How do you cover a greasy patch of protein when it is ringed by acids? At this site, nonpolar side chains on strands lay beside loops bearing carboxylates and exposed backbone. A binder had to shield the former from water while giving the latter either hydrogen-bonding partners or room to stay wet.

The target was the UPF0301 protein F2799_07355 from an Actinomycetes bacterium, possibly just one domain of it: MDSMRGQLLIASPAILDPNFRRAVILIGHHDEQGALGVVINRPAGTSVADAAPPVAEMIGDGELHLGGPVMPEAVVIVAEFQRPEDAAILAFDNVGVLATDTPAEQVGEKTTRIRAFAGHAGWSAGQLDEEMERADWVVTPANADTVFADDLEKLWATVLTQLGGSYELLARMPDDPSLN

The starting point was a minibinder of 69 residues: MRFFDLYKNNKPFLKLMLDSIRQFLELLIEENKEKGEELKEKYKDVKSYSDEEKVEAMEEVYEAYQEAQ

The predicted pose of the binder on its target:
Amino acid sequence: MDSMRGQLLIASPAILDPNFRRAVILIGHHDEQGALGVVINRPAGTSVADAAPPVAEMIGDGELHLGGPVMPEAVVIVAEFQRPEDAAILAFDNVGVLATDTPAEQVGEKTTRIRAFAGHAGWSAGQLDEEMERADWVVTPANADTVFADDLEKLWATVLTQLGGSYELLARMPDDPSLN
Amino acid sequence: MRFFDLYKNNKPFLKLMLDSIRQFLELLIEENKEKGEELKEKYKDVKSYSDEEKVEAMEEVYEAYQEAQ
Repeated sequence: MDSMRGQLLIASPAILDPNFRRAVILIGHHDEQGALGVVINRPAGTSVADAAPPVAEMIGDGELHLGGPVMPEAVVIVAEFQRPEDAAILAFDNVGVLATDTPAEQVGEKTTRIRAFAGHAGWSAGQLDEEMERADWVVTPANADTVFADDLEKLWATVLTQLGGSYELLARMPDDPSLN
Repeated sequence: MRFFDLYKNNKPFLKLMLDSIRQFLELLIEENKEKGEELKEKYKDVKSYSDEEKVEAMEEVYEAYQEAQ
């Protein structure tokens, strides 16, 4: 199976796991050993300054997001970089992970958009490949405007609707599968 | 820890893990200053470690943090 790096995984309506129900996930890495991603459409309900003051000192305050269930105590910083080589992990184009040991005075010159995520999503060897074979995920290339979108509540339905065709029907399926 | 074994053979995961070690050391210092400062000094050069040694460092730091809670 081809790498899903730089793709968005959009949860099918059949996914009911609370960690991933209606999730939109940016895949930062995928190979034979596993995959790494962040959920991009889940606000944490708290600010970065309140939850992780050292991160706010580094990147400025903003809304904290829930990136996934793995190590939720650690922040993953996703940024749009001026130069792709400055990303610690490059997901696509000029979007990737900013190392938290980056000197604060360098952040503004290296990045144009930035978002903090508590925790991340991980897949073991072969796991994402099997989930793809089961059609658990709709896949589309990521773009920076989606990764840094403001209207997160509607993002899942918005990205499906933008794909058109049968994906628009998928976007309209009710939350409760028993209503089908 | 089987969870961290995923990281040792995958360079992007290893980079994320190293970044996480730094964050967990600061969290540990807040919960148990003596243990946190001990491990921070022990692992001050962790970036130069082999991939297996980096995984072992993360396991120790993570377990110490979990115990301190």

Every structure and outcome here was computed, and none was measured. The binder met the target mainly through its opening loop and first helix. Each design was built on the running best, initially the starting sequence, and compared with it.

The first design combined L16F, F24W and M58Y. The binder's Leu16 sat against target Leu36, Val76 and His120, its Phe24 lay on target Met71, Glu73 and Ala74, and its Met58, in the third helix, grazed Met71. This design ranked far lower, and no reliable binding arrangement emerged. Three larger side chains may have crowded the interface, though none could be singled out.

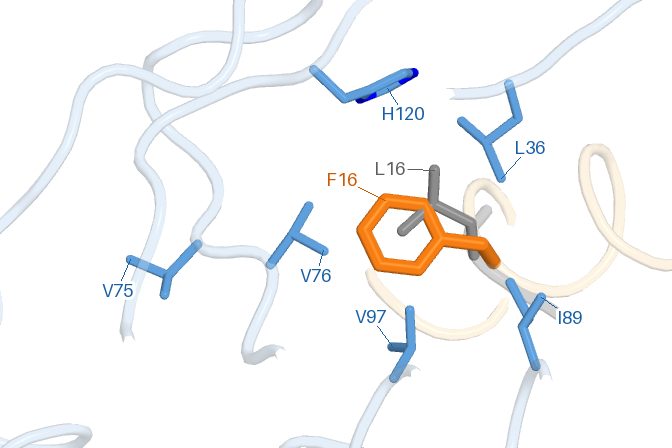
L16F, overlaid on the earlier design's pose near target Leu36, Val76 and His120, with the old side chain in gray, the new one in orange and target residues in blue. Each close-up shows one of several predicted models, with close polar atoms joined by dashes; only those that persist from model to model count as bonds in the text.

Next came K15I, in the first helix, where the lysine had hydrogen-bonded to the backbone of target Ala88. The modelled interaction got stronger, and this became the running best. The isoleucine gave up that bond and rested on target Ile89. An exposed hydrogen bond competes with water, so covering a nonpolar neighbor was probably worth more.

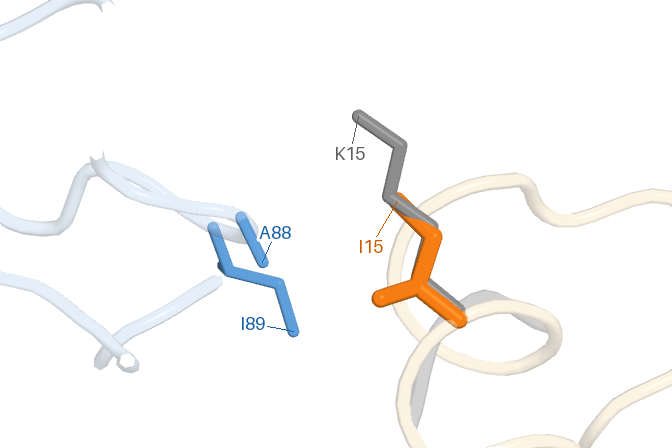
K15I beside target Ala88 and Ile89.

The third design brought together L6Q, D19Y and R22Y. In the opening loop, Leu6 touched target Trp123 and Ser124. On the helix, Asp19 hydrogen-bonded to target Thr100 and its backbone, close to the like-charged Asp101, while Arg22 bonded to Thr100 and leaned on Asp101. The set ranked lower. Gln6 only brushed target Gln33 and Ser124, Tyr19 lay on Ala99 and Thr100, Tyr22 hardly reached Thr100, and the binder's Tyr7 lost its contact with target Met71. Losing the hydrogen bonds to Thr100 was one plausible cost among several.

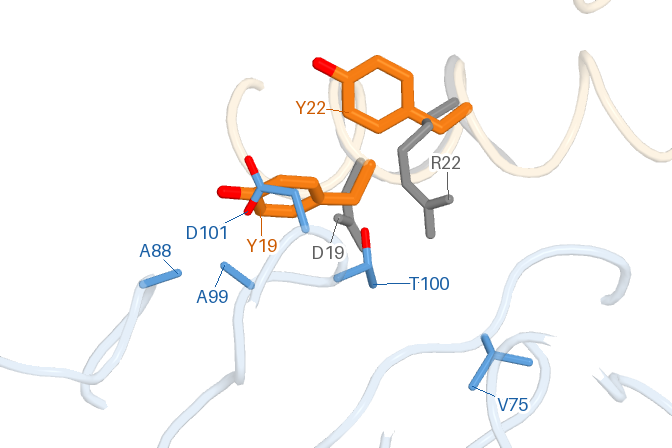
D19Y and R22Y near target Ala99, Thr100 and Asp101.

L16V shortened the leucine that spanned target Leu36, Val76 and His120. This was expected to reduce affinity. Valine reached only Leu36, and the binder's Phe3 came away from target Val70. One carbon fewer apparently left the pocket underfilled, and valine is also less comfortable in a helix.

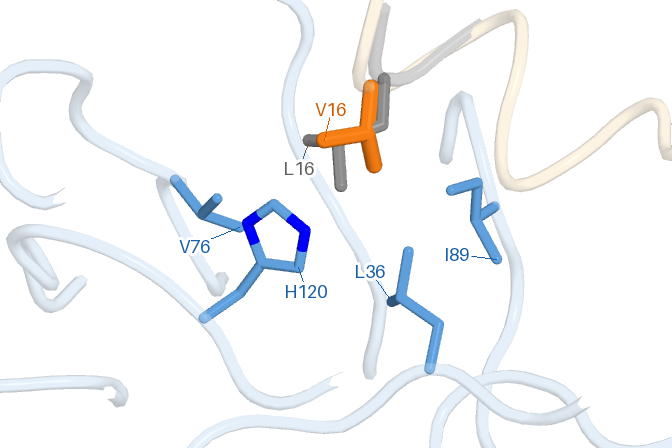
L16V among target Leu36, Val76, Ile89 and His120.

L14I and F24Y arrived together, both in the first helix. Leu14 had no lasting contact with the target, whereas Phe24 covered target Met71, Glu73 and Ala74. The pair ranked higher and was carried forward. Tyr24 kept that packing and added hydrogen bonds to the Glu73 side chain and the backbone of Met71 and Glu73, while Ile14 stayed clear of the target. The binder's Met58 and Tyr62 also settled onto Met71, although Asn10 lost a bond to target His29. A ring with a hydroxyl would suit this partly greasy, partly polar loop, but neither change was tested alone.

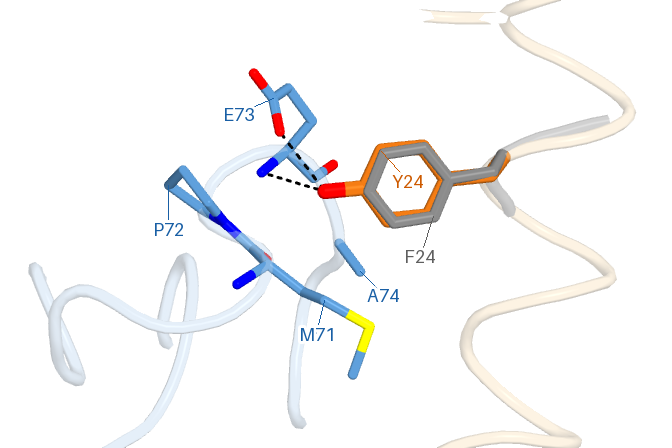
F24Y against target Met71, Pro72, Glu73 and Ala74.

D19P replaced the aspartate that lay along target Ala99 and Thr100 and hydrogen-bonded to the latter. The design ranked far lower, with no dependable placement on the target. Proline cannot make those side-chain bonds and lacks the amide hydrogen a helix needs, so it probably distorted the main binding helix too.

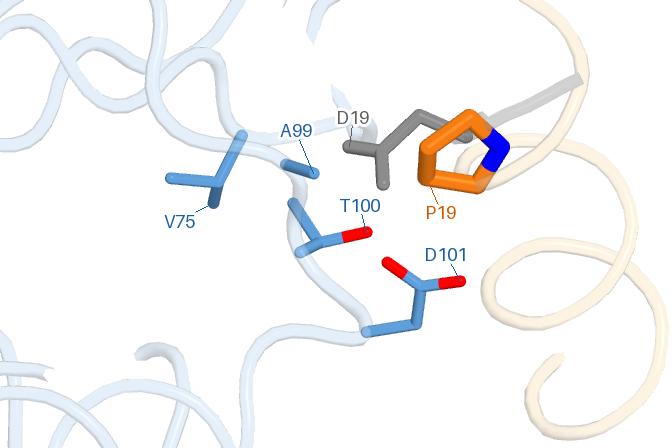
D19P near target Ala99, Thr100 and Asp101.

With I21M, the change fell on a first-helix residue that made no persistent contact with the target. It was expected to enhance affinity, and it joined the running best. Met21 also stayed off the target, but the binder's Asn10 regained its hydrogen bond to target His29. The effect may have been indirect, and the contacts did not reveal how it arose.

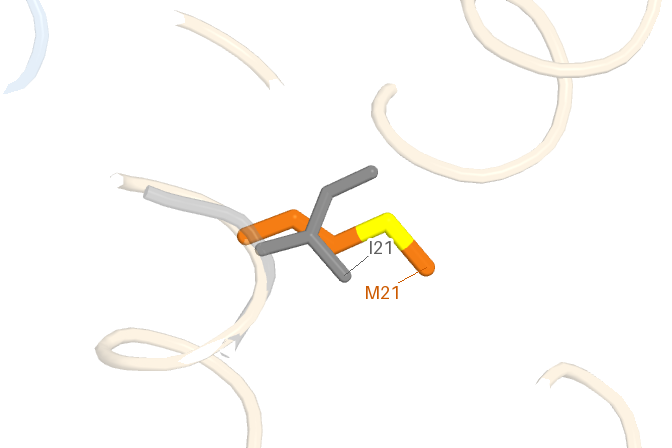
I21M, with no target residue close enough to be drawn.

Then came F13N, S20D and Y62F. The binder's Phe13 lay across target Gly34, Ala35 and Leu36, while Ser20 and the third helix's Tyr62 both touched target Met71. Together they ranked much lower, and the binder found no trustworthy position. Putting an amide on a nonpolar strand surface and a charge beside methionine could each have been costly, but the three changes were not separated.

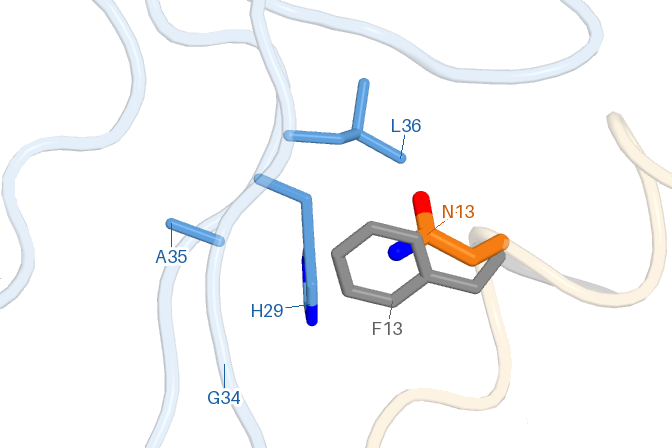
F13N, overlaid on the earlier design's pose near target His29, Gly34, Ala35 and Leu36.

D19S removed the charge from the residue that bonded to target Thr100 while sitting near target Asp101. The modelled interaction got weaker. Serine kept a hydrogen bond to Thr100 but lost the backbone bond and the packing. Aspartate's fuller grip on this loop seemed to outweigh any repulsion from the neighboring acid.

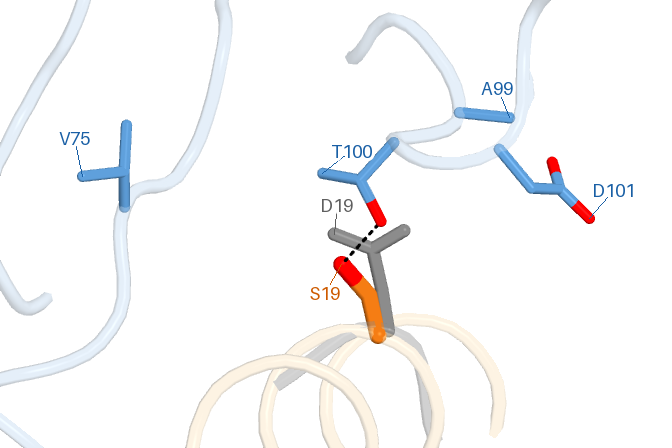
D19S beside target Ala99, Thr100 and Asp101.

The tenth design carried K8S, R22Y and Q66H. Lys8, in the opening loop, had no regular target partner. Arg22 hydrogen-bonded to target Thr100 and formed a salt bridge with Asp101, and Gln66, in the third helix, skimmed target Glu73. This one ranked higher and took over as the running best. Neither Ser8 nor Tyr22 held onto the target, and His66 still only skimmed Glu73. The binder's Asp19 no longer sat close to Asp101, which may have eased repulsion, but the gain had no clear source. R22Y had now appeared in both a higher-ranked and a lower-ranked design, so all we could say was that the arginine was dispensable in this setting.

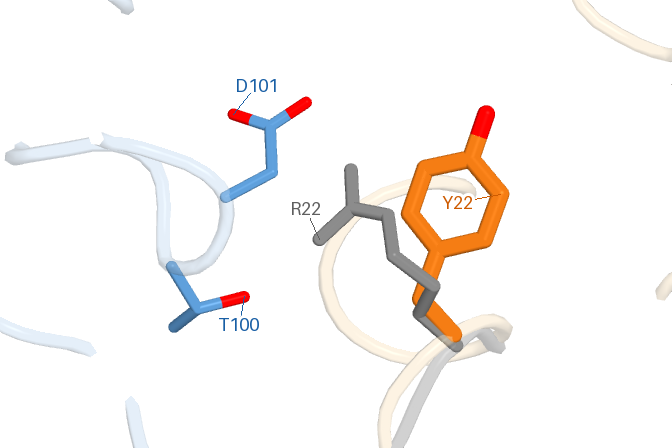
R22Y near target Thr100 and Asp101.

N9S and L16G paired a loop residue lacking stable target contacts with the leucine seated among target Leu36, Val76 and His120. The modelled interaction became far weaker. Ser9 just reached target Gln33, and Gly16 had only a glancing contact with Ile89. The binder's Asp19 moved back near Asp101, and its Tyr62 touched Met71. Glycine would empty the pocket and loosen the helix, making it the likelier cause, in line with the valine result.

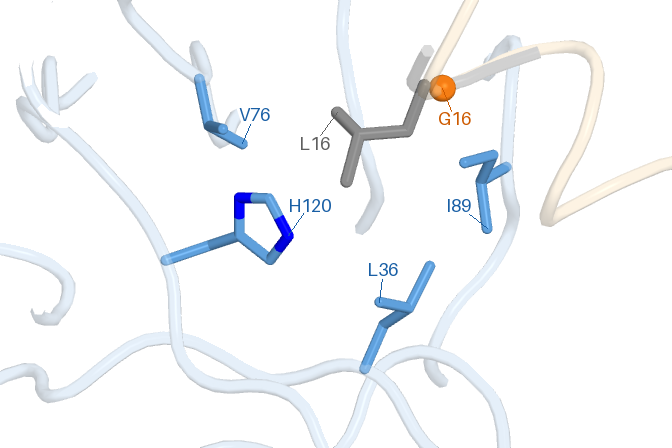
L16G among target Leu36, Val76, Ile89 and His120.

F13W enlarged the ring that rested on target His29, Gly34, Ala35 and Leu36. The design ranked lower. Of those partners, tryptophan retained only Leu36, suggesting that the bigger ring could not lie against the strands as phenylalanine had.

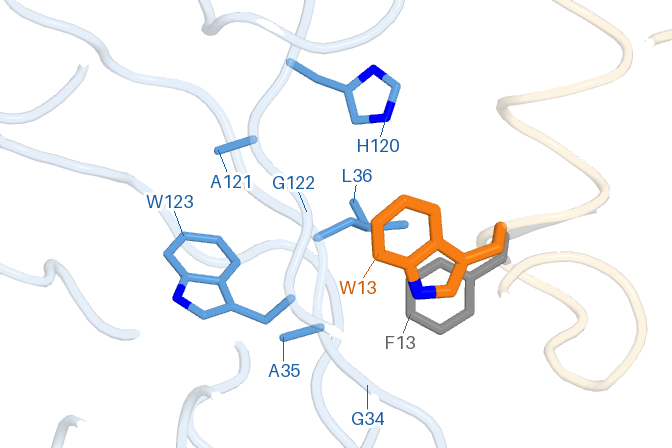
F13W near target Gly34, Ala35, Leu36 and His120.

Y7R, P12A and Q23A altered three separate contact points. Tyr7 touched target Met71 and hydrogen-bonded to His120, Pro12 sat against target His29 and Ile89, and Gln23 lay on target Ala74 and Val75, bonding to the latter's backbone. The combination ranked far lower and yielded no credible complex. Giving up so much packing and hydrogen bonding at once was probably too costly, though each change's share remained unknown.

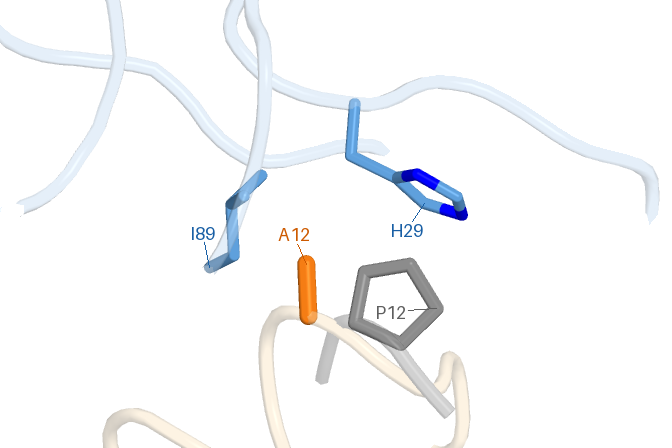
P12A beside target His29 and Ile89.

Another trio was M1Q, F13M and I15R. The binder's Met1 was largely free of the target, Phe13 covered the patch from target His29 to Leu36, and Ile15 rested on target Ile89. These changes were expected to reduce affinity. Gln1 remained free, Met13 held only Ala35 and Leu36, and Arg15 traded Ile89 for packing and a backbone bond at Ala88, much like the original lysine. Although the binder's Leu6 picked up target Ser124, poorer nonpolar coverage at positions 13 and 15 plausibly mattered more.

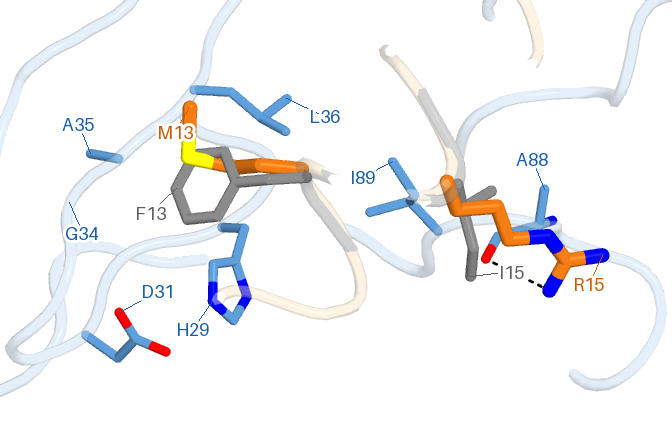
F13M and I15R near target His29, Ala35, Leu36, Ala88 and Ile89.

K47R swapped the second-helix lysine that formed a salt bridge with target Asp101. The ranking was essentially unchanged, so the running best kept its lysine. Arginine made the same bridge, and the binder's Tyr62 gained a contact with target Met71. Either positive group seemed to serve.

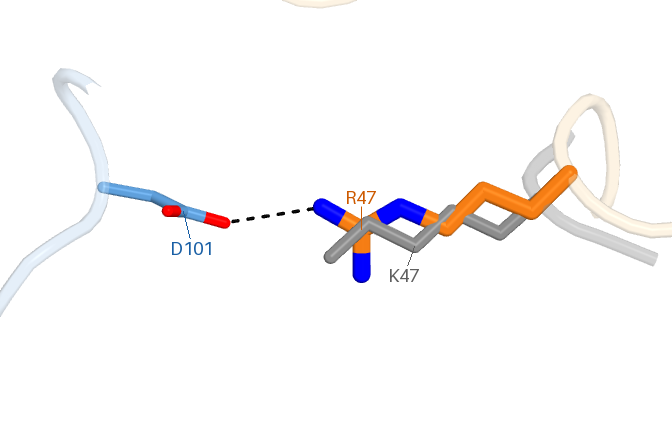
K47R beside target Asp101.

L27M and Y65S changed two residues, in the first and third helices, that both pressed against target Glu73. The modelled interaction weakened. Met27 kept its contact, Ser65 fell away, and the binder's Tyr24 lost its bond to the Glu73 backbone. New contacts, a hydrogen bond from His66 to Glu73 and packing of Leu6 on target Ser124, evidently did not compensate. Either change might have loosened the hold on this loop.

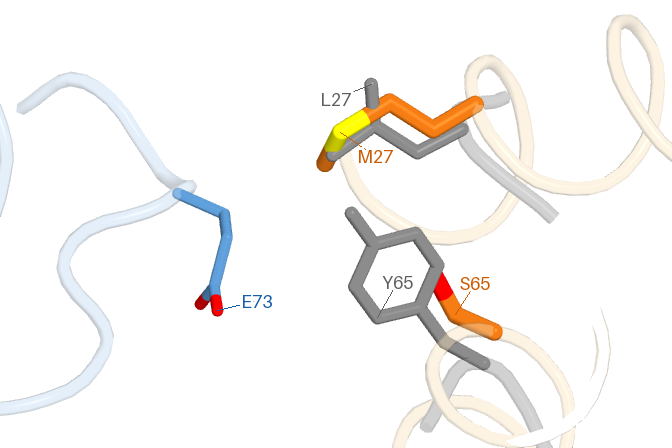
L27M and Y65S around target Glu73.

L27E put a carboxylate in place of the leucine lying against target Glu73. It ranked lower. Glu27 made no sustained contact, and Tyr24 again lost its bond to the Glu73 backbone. Repulsion between the two acids was a likely contributor, along with the lost packing.

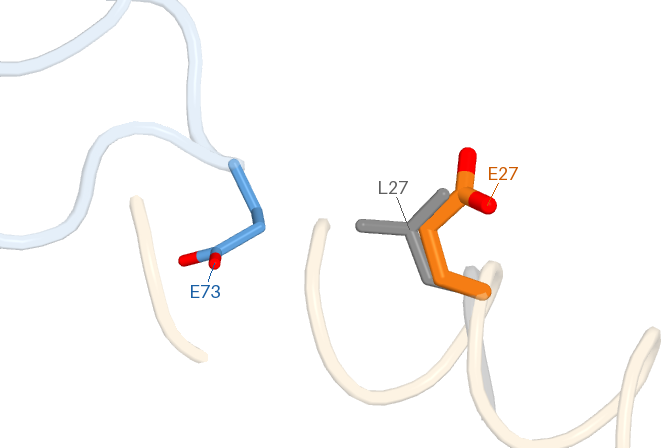
L27E near target Glu73.

L27Y offered target Glu73 an aromatic ring and a hydroxyl where that same leucine had been. A reduction in affinity was predicted. Tyr27 both packed on Glu73 and hydrogen-bonded to its backbone, so the contacts did not explain the drop. Perhaps leucine simply fitted the space better.

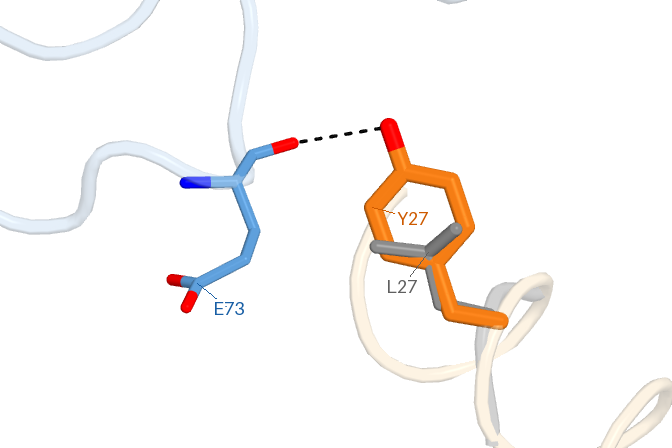
L27Y against target Glu73.

The best overall was therefore the tenth design, which had accumulated K8S, L14I, K15I, I21M, R22Y, F24Y and Q66H. It ranked far higher than the start, and its interface was predicted with confidence.

Its sequence was: MRFFDLYSNNKPFIILMLDSMYQYLELLIEENKEKGEELKEKYKDVKSYSDEEKVEAMEEVYEAYHEAQ

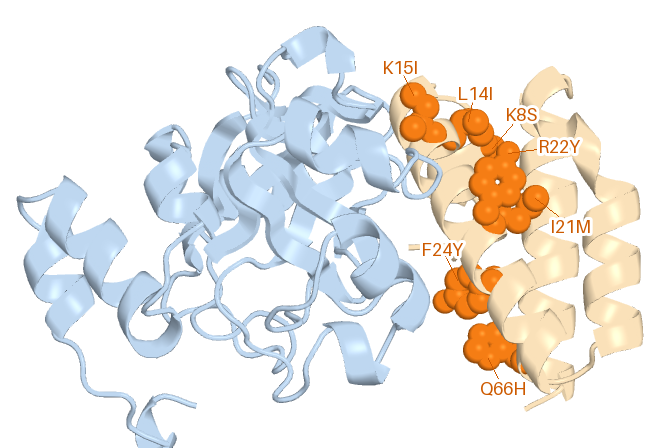
The whole final complex, with the target in pale blue, the binder in pale orange and side chains that differ from the start as orange spheres.

So what did this target want from a binder? On its strands, the predictions favored closely fitted nonpolar side chains: Phe13 over target His29, Gly34, Ala35 and Leu36, Leu16 among Leu36, Val76 and His120, and Ile15 on Ile89. On its loops, they favored packing combined with hydrogen bonds: Asp19 at target Thr100 and, tested only alongside another change, Tyr24 at Met71 and Glu73. Leucine was preferred at binder position 27, and either lysine or arginine at 47 paired with target Asp101. The binder's Tyr7, Asn10, Pro12, Gln23, Met58 and Tyr65 completed much of the modelled interface, though their individual worth was never isolated. The predictions argued against making positions 13 and 16 larger or smaller, putting proline in the middle of the binding helix, setting an acid against target Glu73, and assuming that an extra hydrogen bond would repay a poorer fit.